Client: What is the target?

Consultant: A RusA family crossover junction endodeoxyribonuclease from Paracoccaceae, or possibly one domain of it.

Client: The target's sequence is MMFEVPGKPVPKARPRLGRNGSVYTPATTTAFEKTVARYAKAAGVKPASGPISLEIVSEFSIPKTWTKARKSNANGQPHMCRPDLDNLTKSVLDGLNGIAFADDAQVYCVTHRKIRSADCGPGRTIVRIIE

The starting design, an 83-residue minibinder, is DQEDIILEYMLTLSSLREDYIEDPSDLSKEYMKAMDAFVKLFSEIFMPDRELTEKEFKELVKLAKKAYKDLMKDIKKVQKRNQ

Here is the predicted structure of the unmutated complex.
């Protein structure tokens, strides 16, 4: 089962980092997690009864301010900036909780890459569920 | 679905903030107040302390849609000024 979540990838909110009036961080994480659930349901994802493996690709747009040469070289390459990969994995897993699995202990393997992409619009998250 | 619309609004506003403002000191007080109001409405819709009545839900959605429209107008004005 494979589906795509449109939009800039959003990490799990970090506790107490929003001292600069970051009231938006918990709400942004919640919105992303619910959006993951929405697209998983629309794709027909059902809770698995056994172990599952996940393959996740987080695609980030290439900054418009980069040179043409830098943009061309960046497509498909590792995203080497924030947000941290582990926080991106957490937000996807929390979005899938109760959708793809009833108990997160069922998830025994996760492969997650974050990359730059020239063709993802504002961003995209690609999820493959392997039962 | 009204919830799906409000979810999309939250992600759009968050993305525009990230693309547009790298330092929180660049945000206007008026923009921050309006954004705080929208986030509070979002939280009441999706993380309520108690079950909402249909009337309460409809009113919150109406207010959130209005707040979003006002925020998008302000963003557009600021984008023009920063061109």

Where is the site?

Consultant: On the target's helical stretch from Ala27 to Arg38 and nearby loops, including Lys8. All structures and binding effects here come from computation, with nothing measured.

Client: Each candidate mutates the parent, the best binder so far. Is binding enhanced by lysine 33 to aspartate?

Consultant: Yes, predicted binding is enhanced, and this becomes the parent. Neither side chain at this helix 2 position steadily touches the target. Elsewhere, binder Leu13 gains a backbone hydrogen bond to target Tyr24, while binder Asp19 loses its salt bridge to target Lys8. That trade doesn't clearly explain the gain.

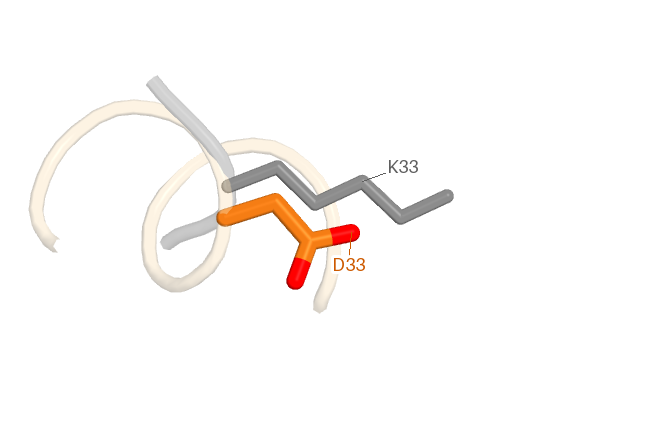
Lysine 33 to aspartate, with no target residue near enough to draw; close-ups show old side chains gray, new ones orange and target residues blue. In every panel, a dashed line is a polar contact in that particular model; the text goes by what most predictions agree on, which may be fewer bonds.

Client: Does leucine 11 to phenylalanine make the binder stickier?

Consultant: No, far less sticky in the model, with no reliable placement. Leu11, in helix 1, rests against target Ala31, Phe32 and Thr35, where a rigid ring may not fit.

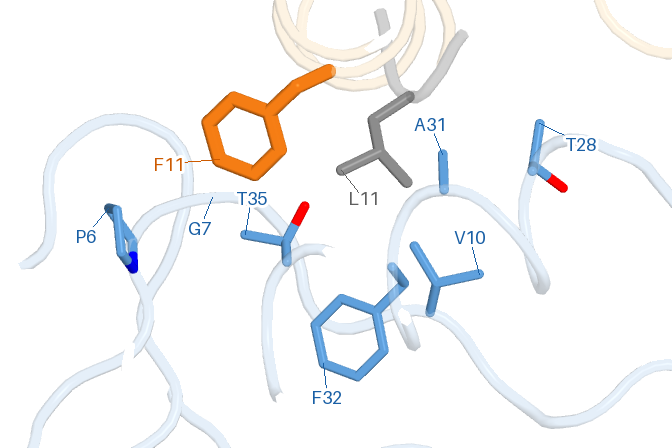
Leucine 11 to phenylalanine, near target Ala31, Phe32 and Thr35.

Client: Would glutamine 2 to arginine be an upgrade?

Consultant: No, a large predicted downgrade, and the docking becomes uncertain. Gln2, in helix 1, has no lasting target contact, so contacts offer no explanation.

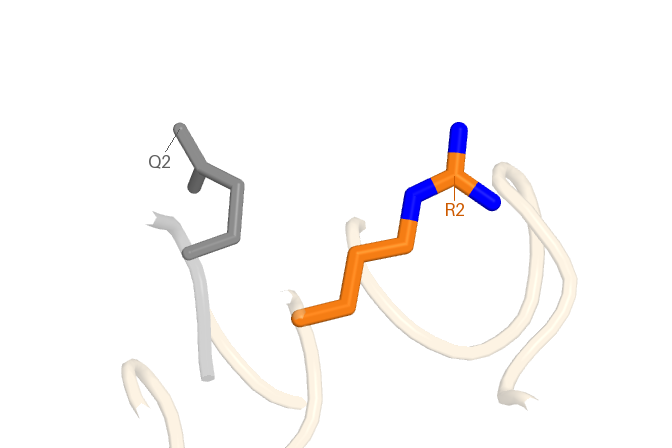
Glutamine 2 to arginine, with no target residue in drawing range.

Client: Verdict on aspartate 1 to tyrosine?

Consultant: Strongly detrimental, as computed. Asp1, at the binder's tip, forms a salt bridge with target Arg38. Neutral tyrosine cannot, which may be why no dependable pose emerges.

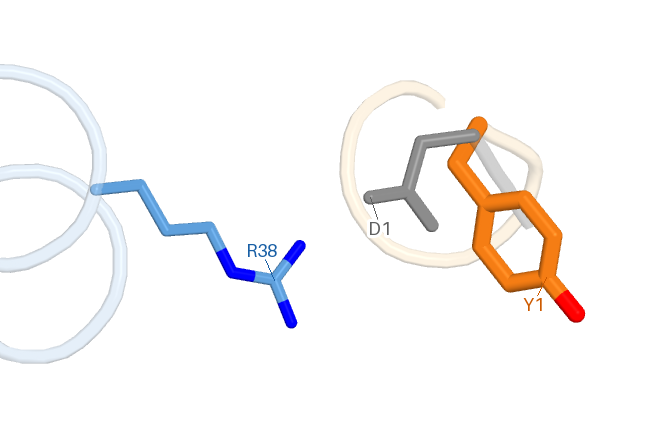
Aspartate 1 to tyrosine, beside target Arg38.

Client: Does leucine 7 to phenylalanine, with phenylalanine 46 to arginine, hurt or help?

Consultant: It hurts predicted binding badly, leaving the pose unresolved. Leu7, in helix 1, lies against target Ala31, Lys34 and Arg38, and Phe46, in helix 2, against that same lysine. The ring might crowd the site, or the arginine repel Lys34; this pair cannot tell us which.

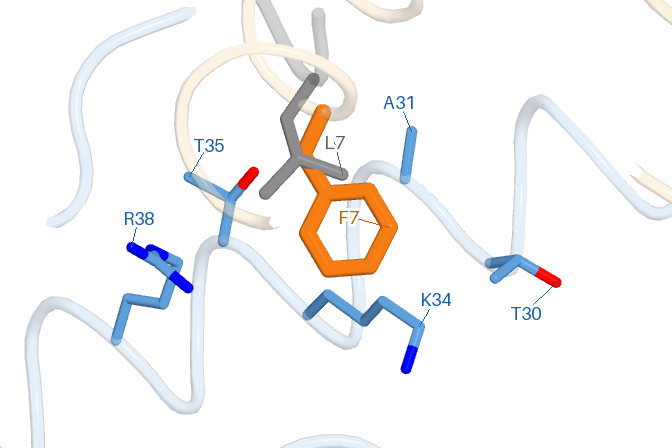
Leucine 7 to phenylalanine, near target Ala31, Lys34 and Arg38.

Client: Does leucine 7 to asparagine, with phenylalanine 42 to leucine, improve affinity?

Consultant: No, expected affinity drops sharply, without a convincing complex. Asparagine makes position 7 polar, while leucine shrinks the helix 2 side chain covering target Ala27, Thr30 and Ala31. Either could weaken hydrophobic packing.

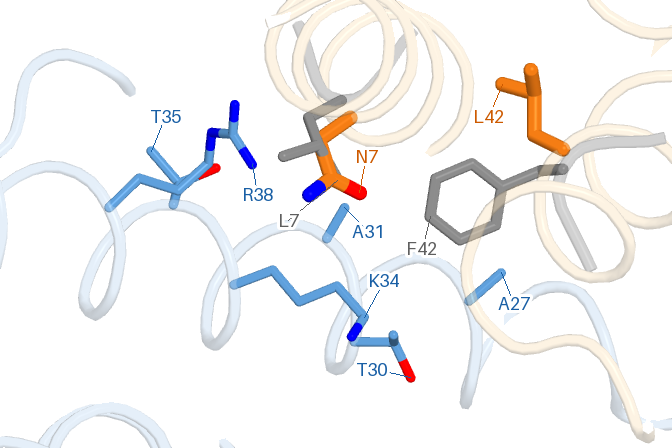
Leucine 7 to asparagine and phenylalanine 42 to leucine, near target Ala27, Thr30, Ala31 and Lys34.

Client: Is binding enhanced by valine 39 to methionine?

Consultant: No, it is greatly diminished in the prediction, and the binder's position is unclear. Val39, in helix 2, nestles against target Val23 and Tyr24, perhaps leaving little room for a longer chain.

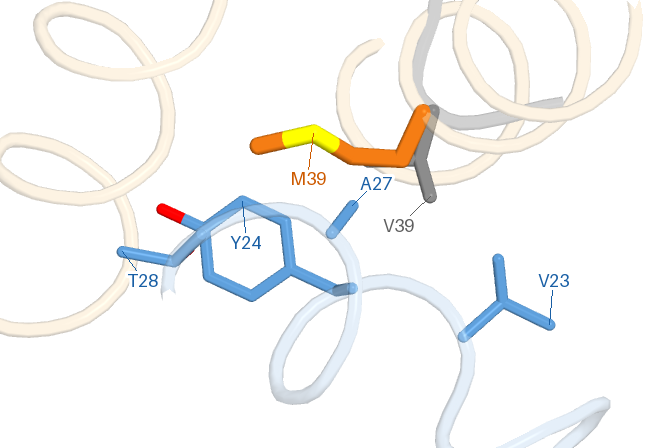
Valine 39 to methionine, beside target Val23 and Tyr24.

Client: Do methionine 10 to phenylalanine and glutamate 18 to leucine together make it stickier?

Consultant: No, much less sticky by prediction, with no settled arrangement. In helix 1, flexible Met10 fits against target Tyr24, Ala27 and Ala31, and Glu18 pairs with target Lys8. The candidate stiffens one side chain and removes the other's charge, so blame cannot be assigned.

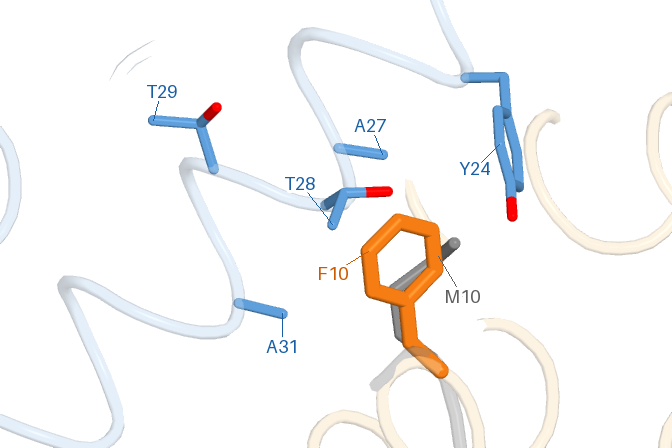
Methionine 10 to phenylalanine, near target Tyr24, Ala27 and Ala31.

Client: Would leucine 7 to phenylalanine alone be an upgrade?

Consultant: No, a steep modelled downgrade, again without a trustworthy pose. This mutation therefore does damage without the arginine at 46. Leucine's shape seems to suit target Ala31, Lys34 and Arg38 better than a flat ring does.

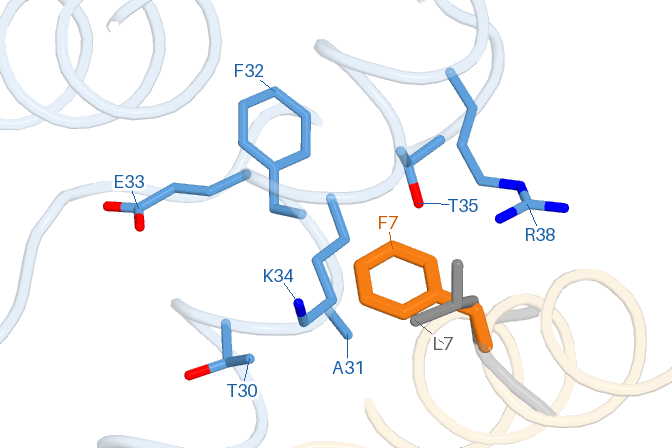
Leucine 7 to phenylalanine, beside target Ala31, Lys34 and Arg38.

Client: Verdict on lysine 55 to glutamate?

Consultant: Beneficial in the prediction, making this the new parent. Position 55, in helix 3, has no stable target contact before or after, though binder Glu3 now leans on target Arg38. Added negative charge may suit a site bearing lysines and arginine, but that is an inference.

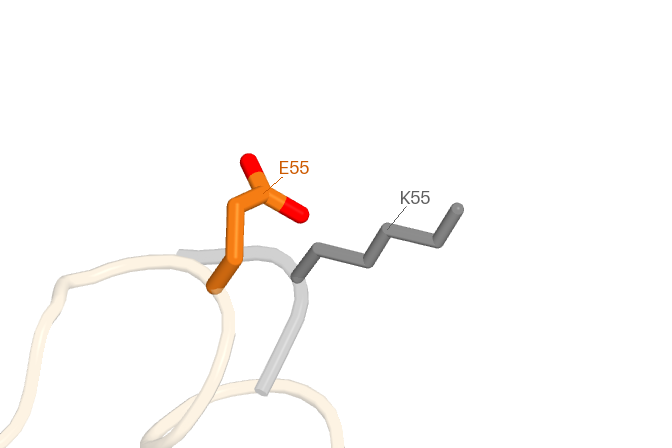
Lysine 55 to glutamate, with no target residue close enough to show.

Client: Does arginine 17 to tryptophan hurt or help?

Consultant: It hurts computed binding considerably. Both side chains at this helix 1 position touch target Tyr24, but binder Ser14 loses its contact with that tyrosine. The bulky ring may disturb the local fit.

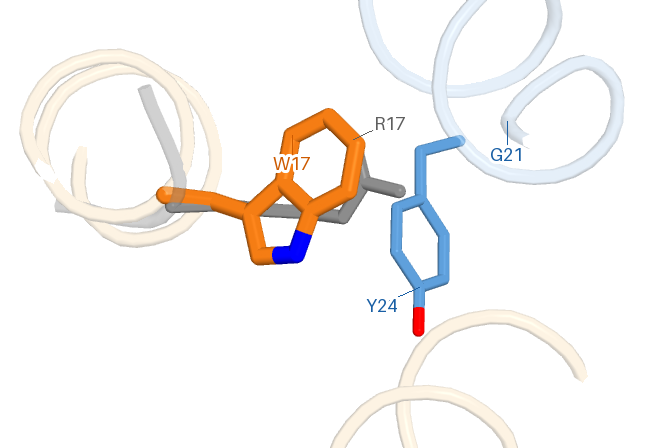
Arginine 17 to tryptophan, near target Gly21 and Tyr24.

Client: Does valine 39 to threonine improve affinity?

Consultant: No, predicted affinity plunges, and the binding mode is uncertain. Threonine is about valine's size but brings a hydroxyl to the contact with target Val23. Taken with the methionine result, this suggests that both compactness and nonpolar character matter.

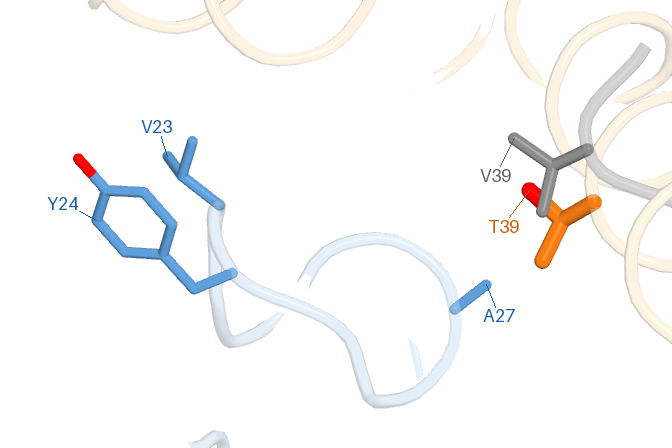
Valine 39 to threonine, near target Val23, Tyr24 and Ala27.

Client: Is binding enhanced by glutamate 3 to lysine with leucine 11 to methionine?

Consultant: No, modelled binding is heavily diminished, with no credible docking. Glu3, in helix 1, packs against target Arg38 and forms a salt bridge that lysine could turn into repulsion. Methionine also reshapes the contact with target Ala31 and Phe32. Either or both may be responsible.

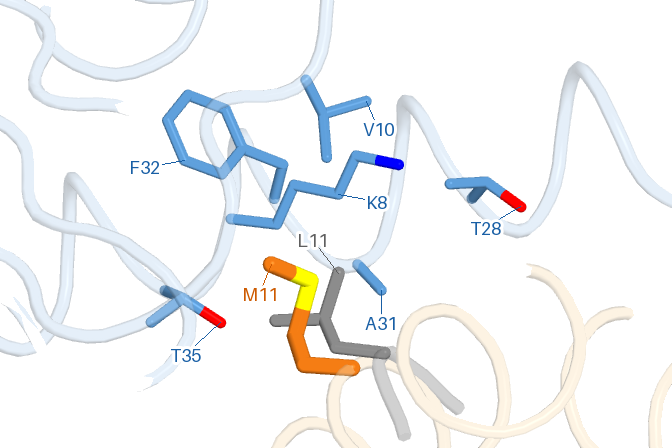
Leucine 11 to methionine, near target Ala31, Phe32 and Thr35.

Client: Does serine 14 to proline make it stickier?

Consultant: No, it is predicted to be far less sticky, and hard to place. Ser14 touches target Tyr24 and Thr28, hydrogen-bonding to the latter. Proline lacks the hydroxyl and, having no backbone amide hydrogen, probably distorts helix 1.

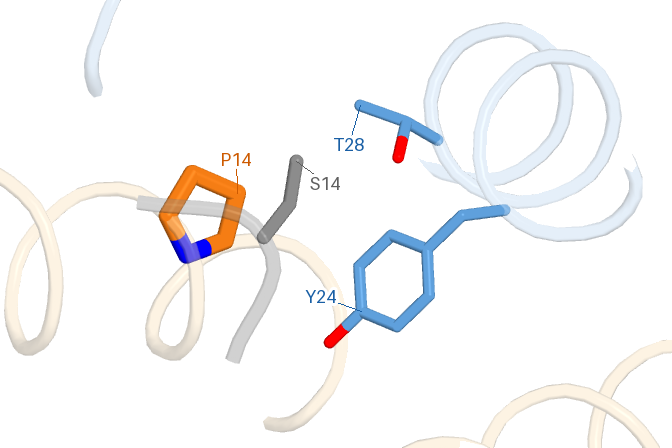
Serine 14 to proline, beside target Tyr24 and Thr28.

Client: Would glutamate 3 to serine with leucine 11 to phenylalanine be an upgrade?

Consultant: No, a major computed downgrade, with the pose in doubt. Serine gives up the charge facing target Arg38, but phenylalanine by target Ala31 and Phe32 was already damaging alone in an earlier parent, so serine's effect is unknown.

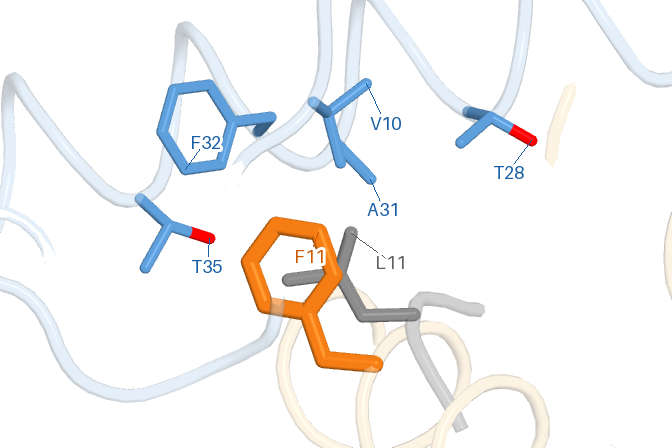
Leucine 11 to phenylalanine, beside target Ala31, Phe32 and Thr35.

Client: Verdict on methionine 47 to isoleucine with aspartate 70 to asparagine?

Consultant: Beneficial, as modelled, and the parent now carries both. Isoleucine keeps methionine's contact from helix 2 to target Thr30, while position 70, in helix 3, makes no steady contact either way. Binder Asp49 gains a salt bridge to target Lys34, though binder Met10 and Ser14 let go of target Tyr24, and binder Val39 of target Val23. The new bridge may contribute, but neither mutation can be credited alone.

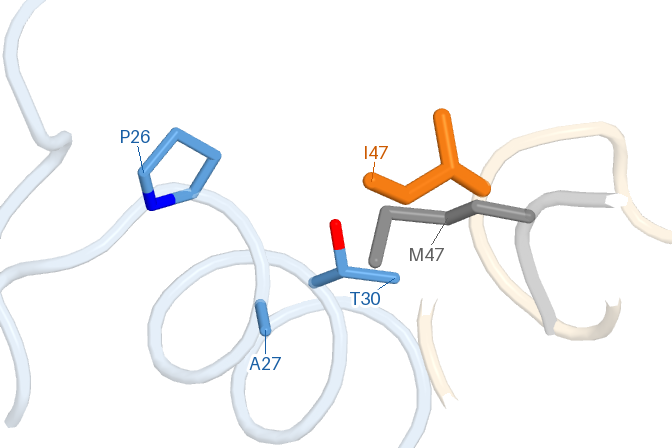
Methionine 47 to isoleucine, near target Pro26, Ala27 and Thr30.

Client: Does serine 14 to alanine hurt or help?

Consultant: Neither, in the prediction, so serine stays. Alanine loses the hydrogen bond and only grazes target Thr28. That bond appears dispensable, suggesting that proline's problem is its shape or backbone effect.

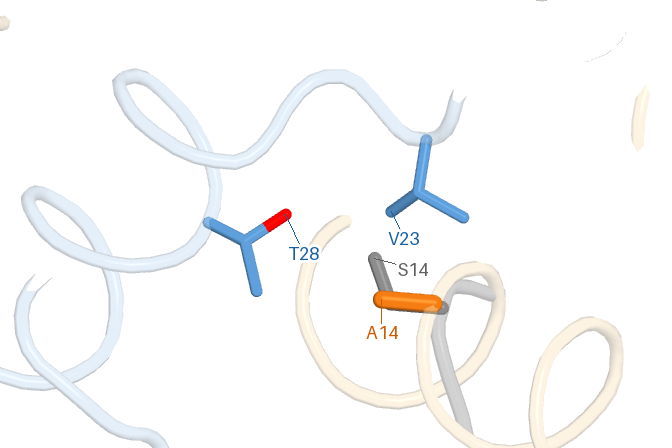
Serine 14 to alanine, near target Val23 and Thr28.

Client: Does aspartate 1 to glutamate improve affinity?

Consultant: No, expected affinity is steady, and the parent is unchanged. Glutamate keeps the salt bridge to target Arg38. Given the tyrosine result, charge seems to matter here more than length.

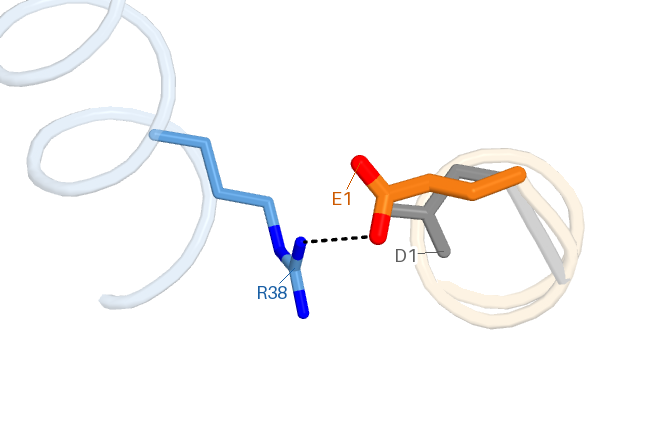
Aspartate 1 to glutamate, beside target Arg38.

Client: Which design is best overall?

Consultant: The one combining lysine 33 to aspartate, lysine 55 to glutamate, methionine 47 to isoleucine and aspartate 70 to asparagine. Its predicted binding is far better than the starting design's, and its interface is modelled with confidence.

Its sequence is DQEDIILEYMLTLSSLREDYIEDPSDLSKEYMDAMDAFVKLFSEIFIPDRELTEEEFKELVKLAKKAYKNLMKDIKKVQKRNQ

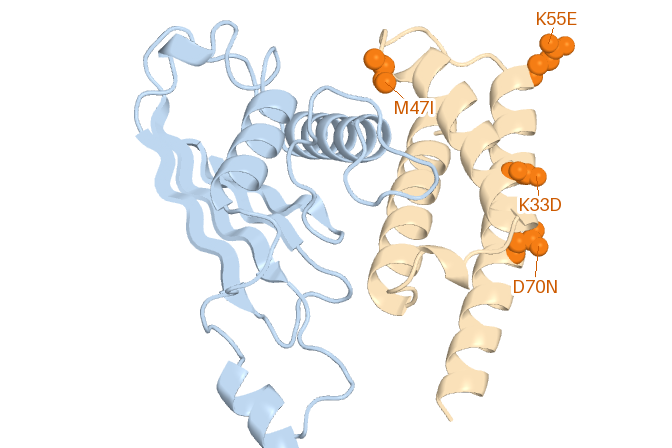
The final complex, with the target pale blue, the binder pale orange and side chains that differ from the start as orange spheres.

Client: What does this target want from a binder?

Consultant: The predictions favor a snug hydrophobic patch around target Ala31, supplied by binder Leu7, Met10, Leu11 and Phe42, with Phe46 against target Lys34 and Ile47 against target Thr30. Acidic residues border it: binder Asp1, Glu3 and Asp4 pair with target Arg38, Glu18 and Asp19 with target Lys8, and Asp49 with target Lys34. Several of these roles rest on modelled contacts rather than isolated mutations.

On the binder, the predictions also favor either acid at position 1, serine or alanine at 14, valine at 39, and acids replacing the outlying lysines at 33 and 55. They argue against aromatic rings at 1, 7 and 11, tryptophan at 17, arginine at 2, proline at 14, and a longer or more polar side chain at 39.